User: How does a binder grip a site where acidic side chains lie among small nonpolar patches? The target is a carrier domain-containing protein from Streptomyces, and the binder is a nanobody.

Target sequence: MTMTTTQLEQQILDHLREQYAAPPESTPETTFEALEYDSLVVVELSLSLGKMYAVELEDAEIKEAGSAAGLAALLLAKGVTGVTG

Starting nanobody: EVQLVESGGGLVQAGESLRLSCAASGSIFDIRRYGWYRQPPGKQREGVAAIGVDGGPVYAESVKGRFAISKANAKNTVYLQMNSLRPEDTAVYYCKVGQRYGFYWGQGTQVTVSS

Structure prediction before any mutation:
């Protein structure tokens, strides 16, 4: 039930590819700016990831995280060990 | 390639309503989300509303309670119902469609709300 940082990064990246049009060449380090994500996508991510991982996420935290790798670090800091949902 | 056709823009008086439509065609196989964005005169483009396959609609705070996004998946079409329009809603409105690995933008339709 415990996921590594890399596994969590990949899970988040897969979500971005499936639901938010991240291209196939994207990596966990690809920035939201490079993906052309706007403030509306940030709001959507706060809600979808919050539900997916059962944590509270603020729009500002998503923006500061800036990438799938940043989101994985944020979720680990909040105590997430895997998908609850 | 995906082609987006927007319609429904125009000139209206404050307090009136408009309904925007955006139909997607071309290389469509799995639209995951629709969005409406607007660019007010002299300002940056901003998000207005979005709706996805797994979630209910999200709205910019400035339009909550007045605007409603909806979709007709069988027609690959998204709508924006704009009620209680205000002069500050004046903008070019763009639809945005996301499918796996790509976003696509419409050309925009002008909405002008006079006081």
């Amino acid at each position: 039930m415990t996921m590594t940082t890399t596994q969590l990064e990949q899970q988040i990246l897969d979500h971005l590819r499936e639901q938010y049009a991240a291209p196939p060449e994207s990596t966990p380090e690809t920035t939201f700016e490079a993906l052309e994500y706007d403030s509306l996508v940030v709001v959507e991510l706060s809600l979808s990831l919050g539900k997916m991982y059962a944590v509270e996420l603020e729009d500002a935290e998503i923006k500061e995280a800036g990438s799938a790798a940043g989101l994985a670090a944020l979720l680990l800091a909040k105590g997430v060990t895997g998908v609850t949902g | 390639e995906v082609q987006l056709v927007e319609s429904g823009g125009g000139l209206v008086q404050a307090g009136e309503s408009l309904r925007l439509s955006c139909a997607a065609s071309g290389s469509i196989f799995d639209i995951r989300r629709y969005g409406w964005y607007r660019q007010p005169p002299g300002k940056q483009r901003e998000g207005v509303a979005a709706i996805g396959v797994d979630g209910g609609p999200v709205y910019a705070e400035s339009v909550k309670g007045r605007f409603a996004i909806s979709k007709a998946n069988a027609k690959n079409t998204v709508y924006l119902q704009m009620n209680s329009l205000r002069p500050e809603d004046t903008a070019v409105y763009y639809c945005k469609v996301g499918q796996r690995y790509g976003f696509y933008w419409g050309q925009g339709t002008q909405v002008t709300v006079s006081s």

Advisor: It has to cover nonpolar surface while offering partners to the charges it shields from water. In the starting model, binder Arg33, Lys96 and Arg100 form salt bridges with target Glu44, Asp38 and Glu18, respectively, while aromatic residues of the binder's CDR3 loop lie along the target stretch from Arg17 to Pro24. Numbering is sequential along each chain, with no antibody scheme. All structures and binding effects here are computed predictions, not measurements.

User: The starting design is the running best. What does swapping binder Phe103 to Gln do?

Advisor: Phe103, in CDR3, rests against target Tyr20 and Ala21. The swap is predicted to be neutral and is not kept. Glutamine retains only the Ala21 contact, which suggests that the ring's contact with Tyr20 is dispensable.

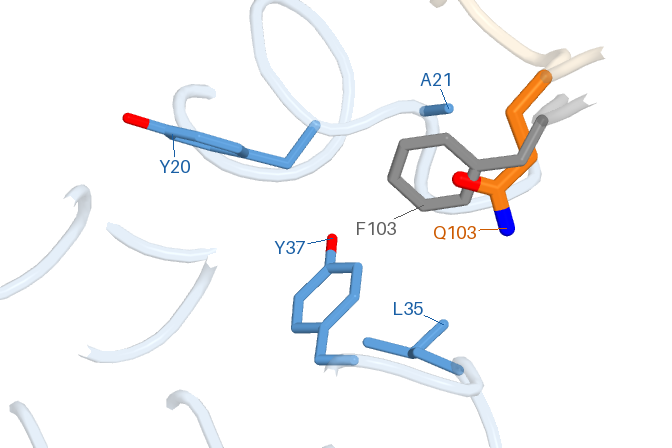
Binder Phe103 to Gln near target Tyr20 and Ala21, with the old side chain gray, the new one orange and target residues blue. These views use one predicted model apiece and draw its polar contacts as dashes; the discussion ignores those that don't recur across predictions.

User: What about binder Ala50 to Lys?

Advisor: This CDR2 alanine sits against target Leu40 and Glu44. Lysine is expected to hurt, so alanine stays. The variant cannot be placed reliably on the target; possibly a long, charged chain lacks room here, even with a glutamate nearby.

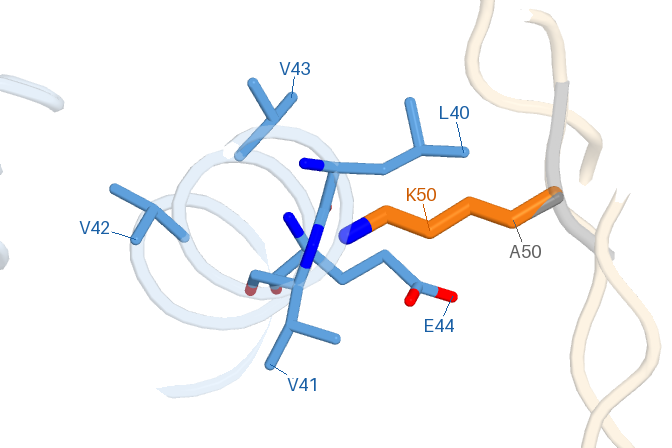
Binder Ala50 to Lys, overlaid on the earlier pose beside target Leu40 and Glu44.

User: And binder Arg32 to Leu together with Arg33 to Gln?

Advisor: Both are in CDR1, where Arg32 contacts target Gln19, and Arg33 lies against target Tyr20 and pairs with Glu44. The combination is predicted to be deleterious and is dropped. Its contacts are uncertain. Losing the salt bridge is a plausible cause, but this trial cannot separate the swaps.

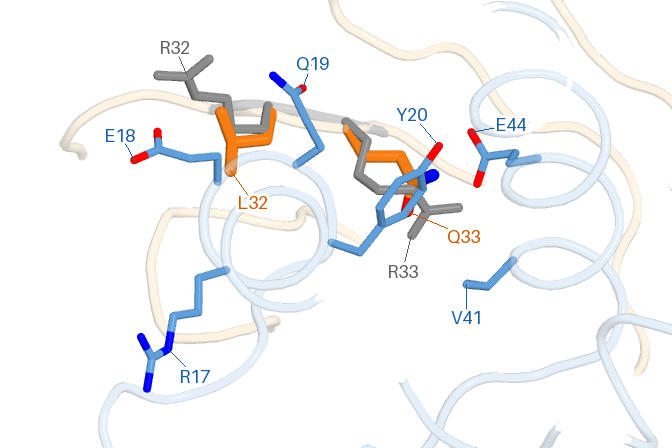
Binder Arg32 to Leu and Arg33 to Gln, overlaid on the earlier pose near target Gln19, Tyr20 and Glu44.

User: How does binder Ile28 to Thr fare?

Advisor: Ile28, in CDR1, has no consistent contact with the target. The prediction is neutral, leaving the running best unchanged. Threonine makes no lasting contact either. Elsewhere, binder Lys96 loses its salt bridge to target Asp38, so that pairing may contribute little.

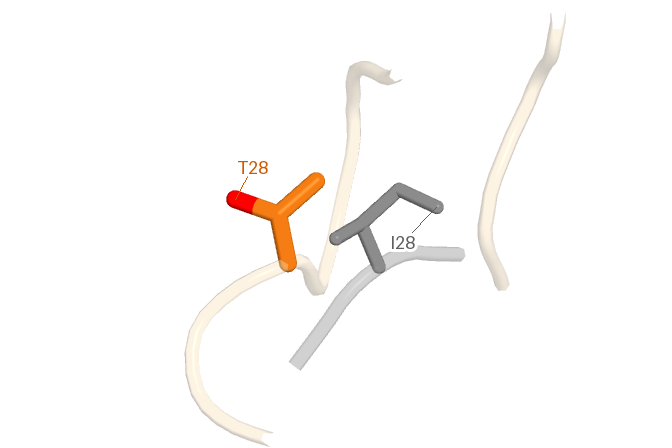
Binder Ile28 to Thr, with no target residue close enough to draw.

User: What if binder Phe103 goes to Arg?

Advisor: Replacing the ring on target Tyr20 and Ala21 with a cation is predicted to be neutral, and phenylalanine stays. Arginine contacts Ala21 and hydrogen bonds to the backbone of target Leu35, apparently exchanging one modest interaction for another.

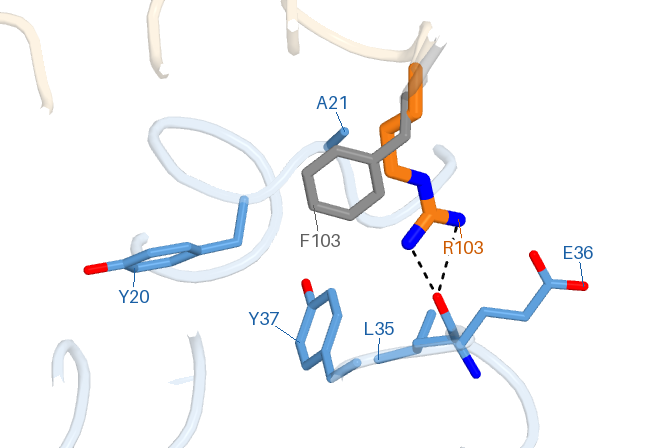
Binder Phe103 to Arg near target Tyr20, Ala21 and Leu35.

User: What happens with binder Tyr101 to Leu?

Advisor: This CDR3 tyrosine lies across target Arg17, Pro23 and Pro24. The swap is expected to hurt and is discarded. No dependable binding geometry emerges. Flat aromatic rings often stack well against proline, and branched leucine probably fits that surface less well.

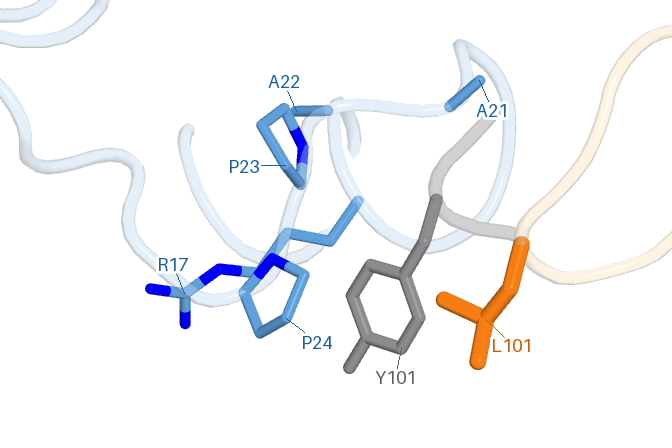
Binder Tyr101 to Leu beside target Arg17, Pro23 and Pro24.

User: And binder Gln99 to Tyr with Tyr101 to Asn?

Advisor: Gln99, also in CDR3, only grazes target Ala21, while Tyr101 covers target Arg17 and the prolines. Together the swaps are predicted to be deleterious, so neither is kept. The model leaves their contacts unresolved. A ring at 99 may be unable to replace one at 101, though either swap could be responsible.

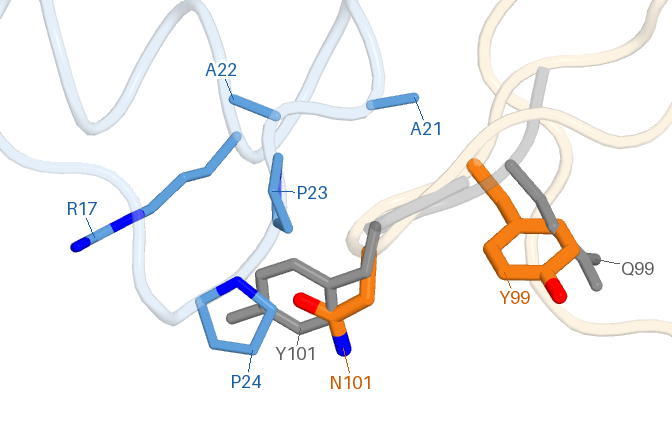
Binder Gln99 to Tyr and Tyr101 to Asn near target Arg17, Ala21 and Pro23.

User: What does binder Arg33 to Gly do?

Advisor: It removes the side chain that meets target Tyr20 and Glu44. That is expected to hurt, and arginine stays. The variant has no trustworthy placement, but glycine can supply neither the packing nor the charge, and may also loosen the loop.

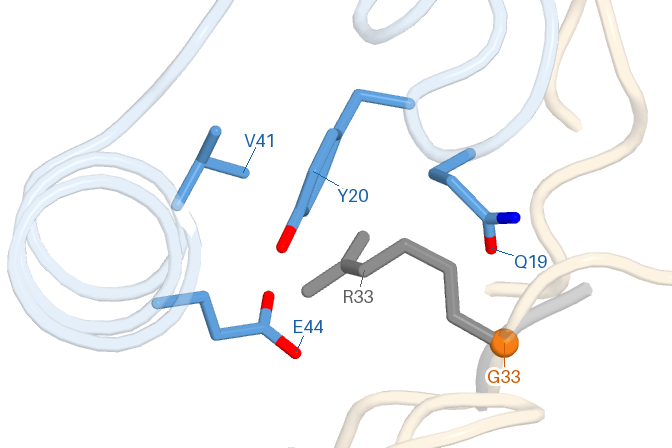
Binder Arg33 to Gly, overlaid on the earlier pose near target Tyr20 and Glu44.

User: And its neighbor, binder Arg32 to Tyr?

Advisor: Arg32 leans on target Gln19. Tyrosine is predicted to be deleterious and is set aside. Where it would sit is unclear; a flexible cation may suit this polar, acidic edge better than a rigid ring.

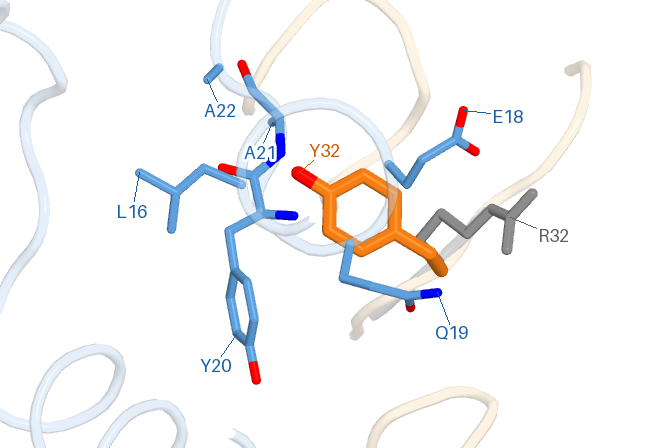
Binder Arg32 to Tyr, overlaid on the earlier pose near target Glu18 and Gln19.

User: What about binder Gly102 to Ala?

Advisor: Gly102, in CDR3, just brushes target Ala21. The swap is predicted to be beneficial, and this variant becomes the running best. Alanine touches Ala21 just as lightly, so contacts do not explain the gain. Its more restricted backbone might steady the loop.

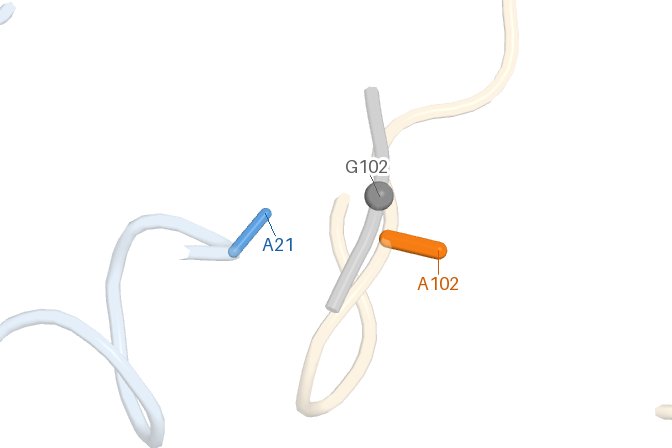
Binder Gly102 to Ala beside target Ala21.

User: How do binder Arg100 to Tyr and Tyr101 to Trp fare together?

Advisor: In the running best, Arg100 of CDR3 lies against target Glu18 and forms a salt bridge with it. Tyr101 covers target Arg17, Pro23 and Pro24, with a hydrogen bond between its backbone and that of Arg17. The pair is expected to hurt and is dropped. No reliable complex results. The lost charge, the bulkier ring at 101 or both could be the cause.

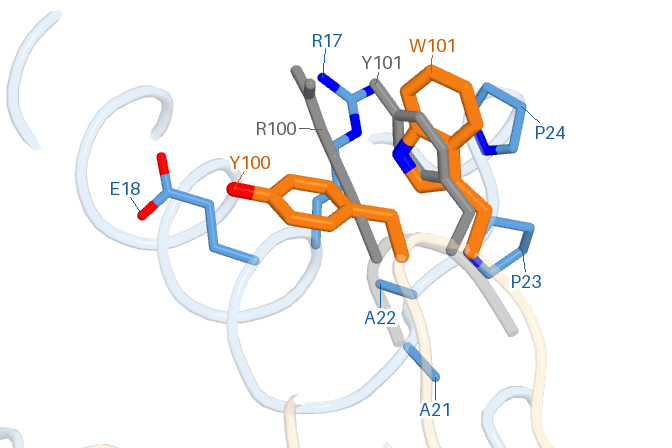
Binder Arg100 to Tyr and Tyr101 to Trp near target Arg17, Glu18 and Pro23.

User: And binder Arg100 to Gly with Phe103 to Glu?

Advisor: Arg100 pairs with target Glu18, and Phe103 rests on target Tyr20 and Ala21. This trial is predicted to be strongly deleterious, and the running best stands. The new contacts cannot be assigned. Removing a positive charge while adding a negative one probably suits this acidic site poorly, though neither swap is tested alone.

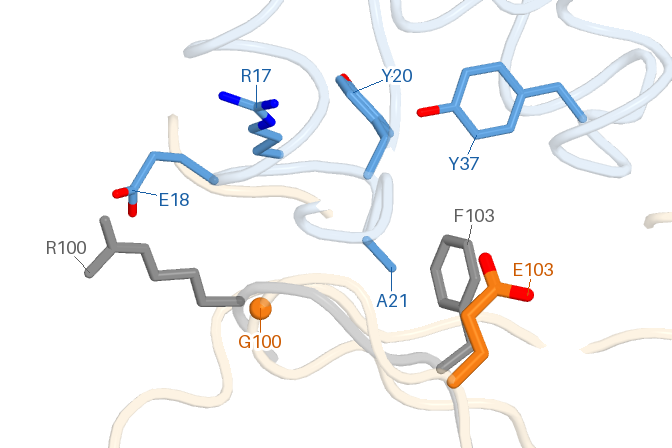
Binder Arg100 to Gly and Phe103 to Glu, overlaid on the earlier pose near target Glu18, Tyr20 and Ala21.

User: What about binder Ala102 to Gly with Phe103 to Ala?

Advisor: Ala102 skims target Ala21, and Phe103 contacts both it and Tyr20. These swaps are expected to hurt and are not carried forward. Both new residues make only faint contact with Ala21. Undoing the earlier gain at 102 could be explanation enough, so the ring's share is unknown.

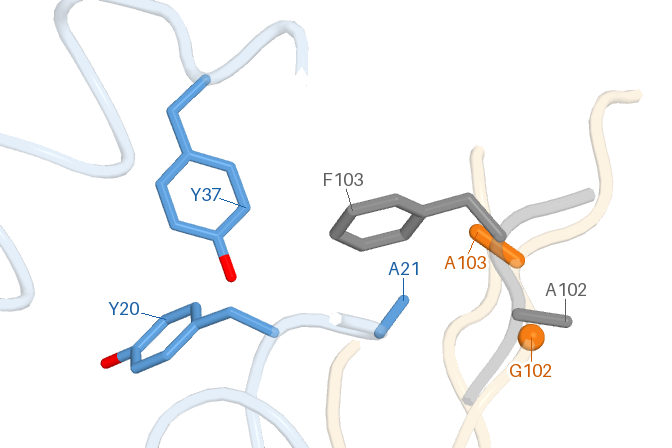
Binder Ala102 to Gly and Phe103 to Ala near target Tyr20 and Ala21.

User: What does binder Asp54 to Asn do?

Advisor: Asp54, in CDR2, scarcely reaches target Gln19. Removing its charge is predicted to be neutral, and aspartate stays. Asparagine has the same marginal contact, so this position may be too peripheral for the change to matter.

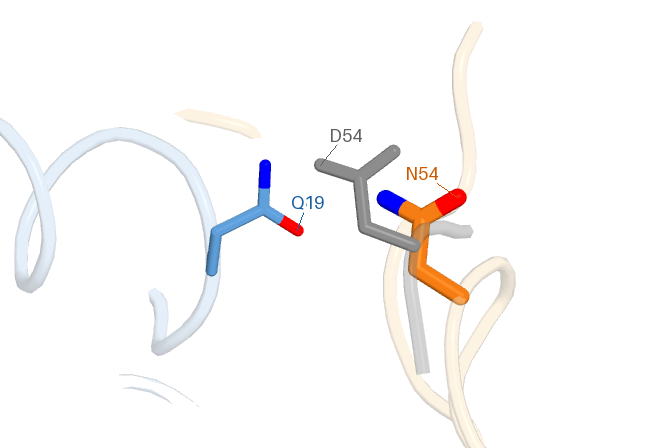
Binder Asp54 to Asn beside target Gln19.

User: And binder Tyr101 to Val?

Advisor: Tyr101 has its backbone bond to target Arg17 and lies over that residue, Pro23 and Pro24. Valine is expected to hurt greatly and is rejected. The model settles on no convincing arrangement. A short, branched side chain probably cannot span the patch, and might distort the backbone too.

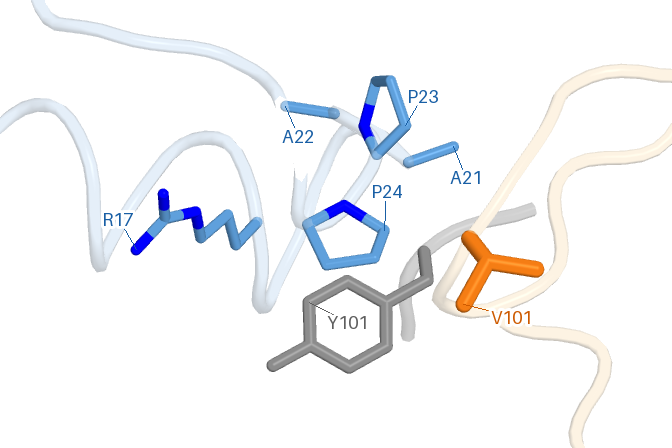
Binder Tyr101 to Val near target Arg17, Pro23 and Pro24.

User: What happens with binder Gly98 to Met?

Advisor: Gly98, in CDR3, makes no persistent target contact. The swap is predicted to be strongly beneficial and joins Ala102 in the running best. Methionine nestles against target Tyr20 and Ala21. Meanwhile, binder Arg32 gains a hydrogen bond to target Gln19, and binder Phe103 gives up its Tyr20 contact. The flexible, nonpolar chain likely fills space that glycine leaves empty, burying more of the target's nonpolar surface.

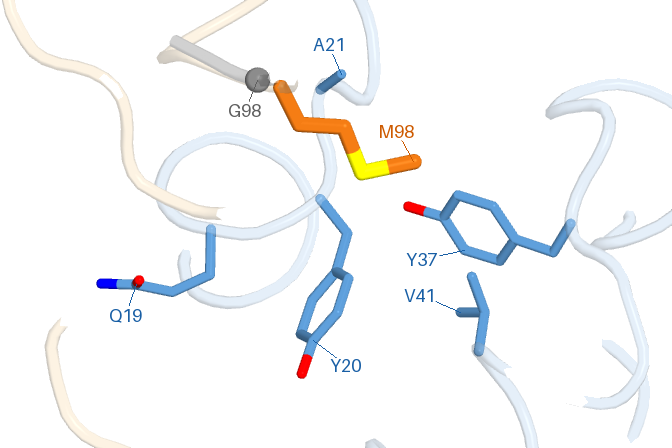
Binder Gly98 to Met near target Gln19, Tyr20 and Ala21.

User: With that in place, what about binder Tyr101 to Gly?

Advisor: Tyr101 still covers target Arg17, Pro23 and Pro24 and bonds to the Arg17 backbone. Glycine is predicted to be deleterious, so tyrosine stays. Only glancing contacts with target Arg17, Ala21, Ala22 and Pro23 remain at this position, and the backbone bond is gone. Binder Arg32 gains a salt bridge to target Glu18, apparently too little to compensate.

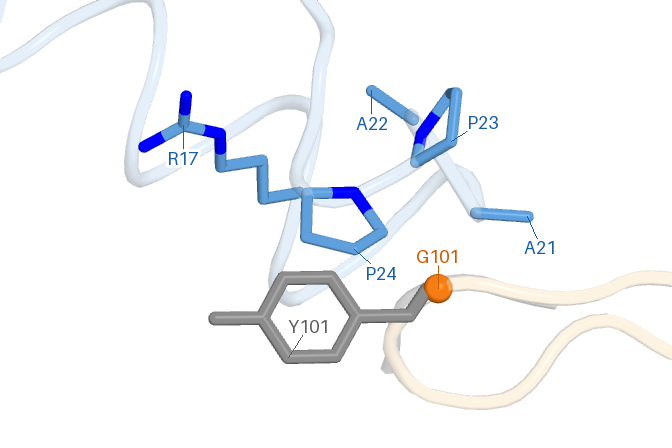
Binder Tyr101 to Gly beside target Arg17, Pro23 and Pro24.

User: And binder Gln99 to Val with Phe103 to Lys?

Advisor: Gln99 now grazes target Arg17, Glu18 and Ala21, and Phe103 rests on Ala21 alone. The pair is expected to help and is carried forward. Valine keeps the same light contacts, while lysine hydrogen bonds to the backbone of target Leu35 and forms a salt bridge with target Glu36. With binder Met98 covering target Tyr20, position 103 may be better spent on a charge pair. Valine could also shape the loop, however, so neither swap gets sole credit.

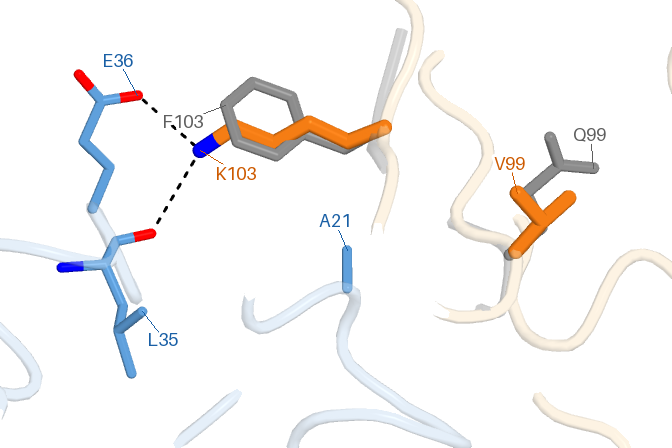
Binder Gln99 to Val and Phe103 to Lys near target Ala21, Leu35 and Glu36.

User: Which design is best overall?

Advisor: The one combining Gly98 to Met, Gln99 to Val, Gly102 to Ala and Phe103 to Lys, all in CDR3. Together they are predicted to be strongly beneficial relative to the start, and the interface is modeled with confidence.

Final nanobody: EVQLVESGGGLVQAGESLRLSCAASGSIFDIRRYGWYRQPPGKQREGVAAIGVDGGPVYAESVKGRFAISKANAKNTVYLQMNSLRPEDTAVYYCKVMVRYAKYWGQGTQVTVSS

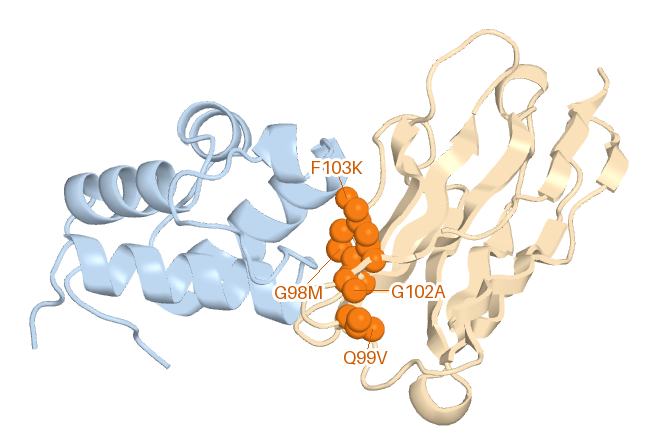
The whole final complex, with the target pale blue, the binder pale orange and side chains that differ from the start as orange spheres.

User: What does this target want from a binder?

Advisor: The predictions favor nonpolar packing flanked by positive charges. For packing, they favor binder Tyr101 across target Arg17, Pro23 and Pro24, and Met98 against target Tyr20 and Ala21. For charge, they favor binder Arg33, Arg100 and Lys103 facing target Glu44, Glu18 and Glu36, respectively, although the evidence for Arg100 and Lys103 comes from paired swaps. They also favor binder Arg32 at target Gln19, and alanine over glycine at binder position 102. Binder Tyr37 hydrogen bonds to target Asp38, and binder Val58 lies against target Val43 and Glu44, but no trial tests either.

In the binder, the predictions argue against replacing Tyr101 with a small or aliphatic residue, giving up either CDR1 arginine, placing lysine at 50, or shifting CDR3 toward negative charge.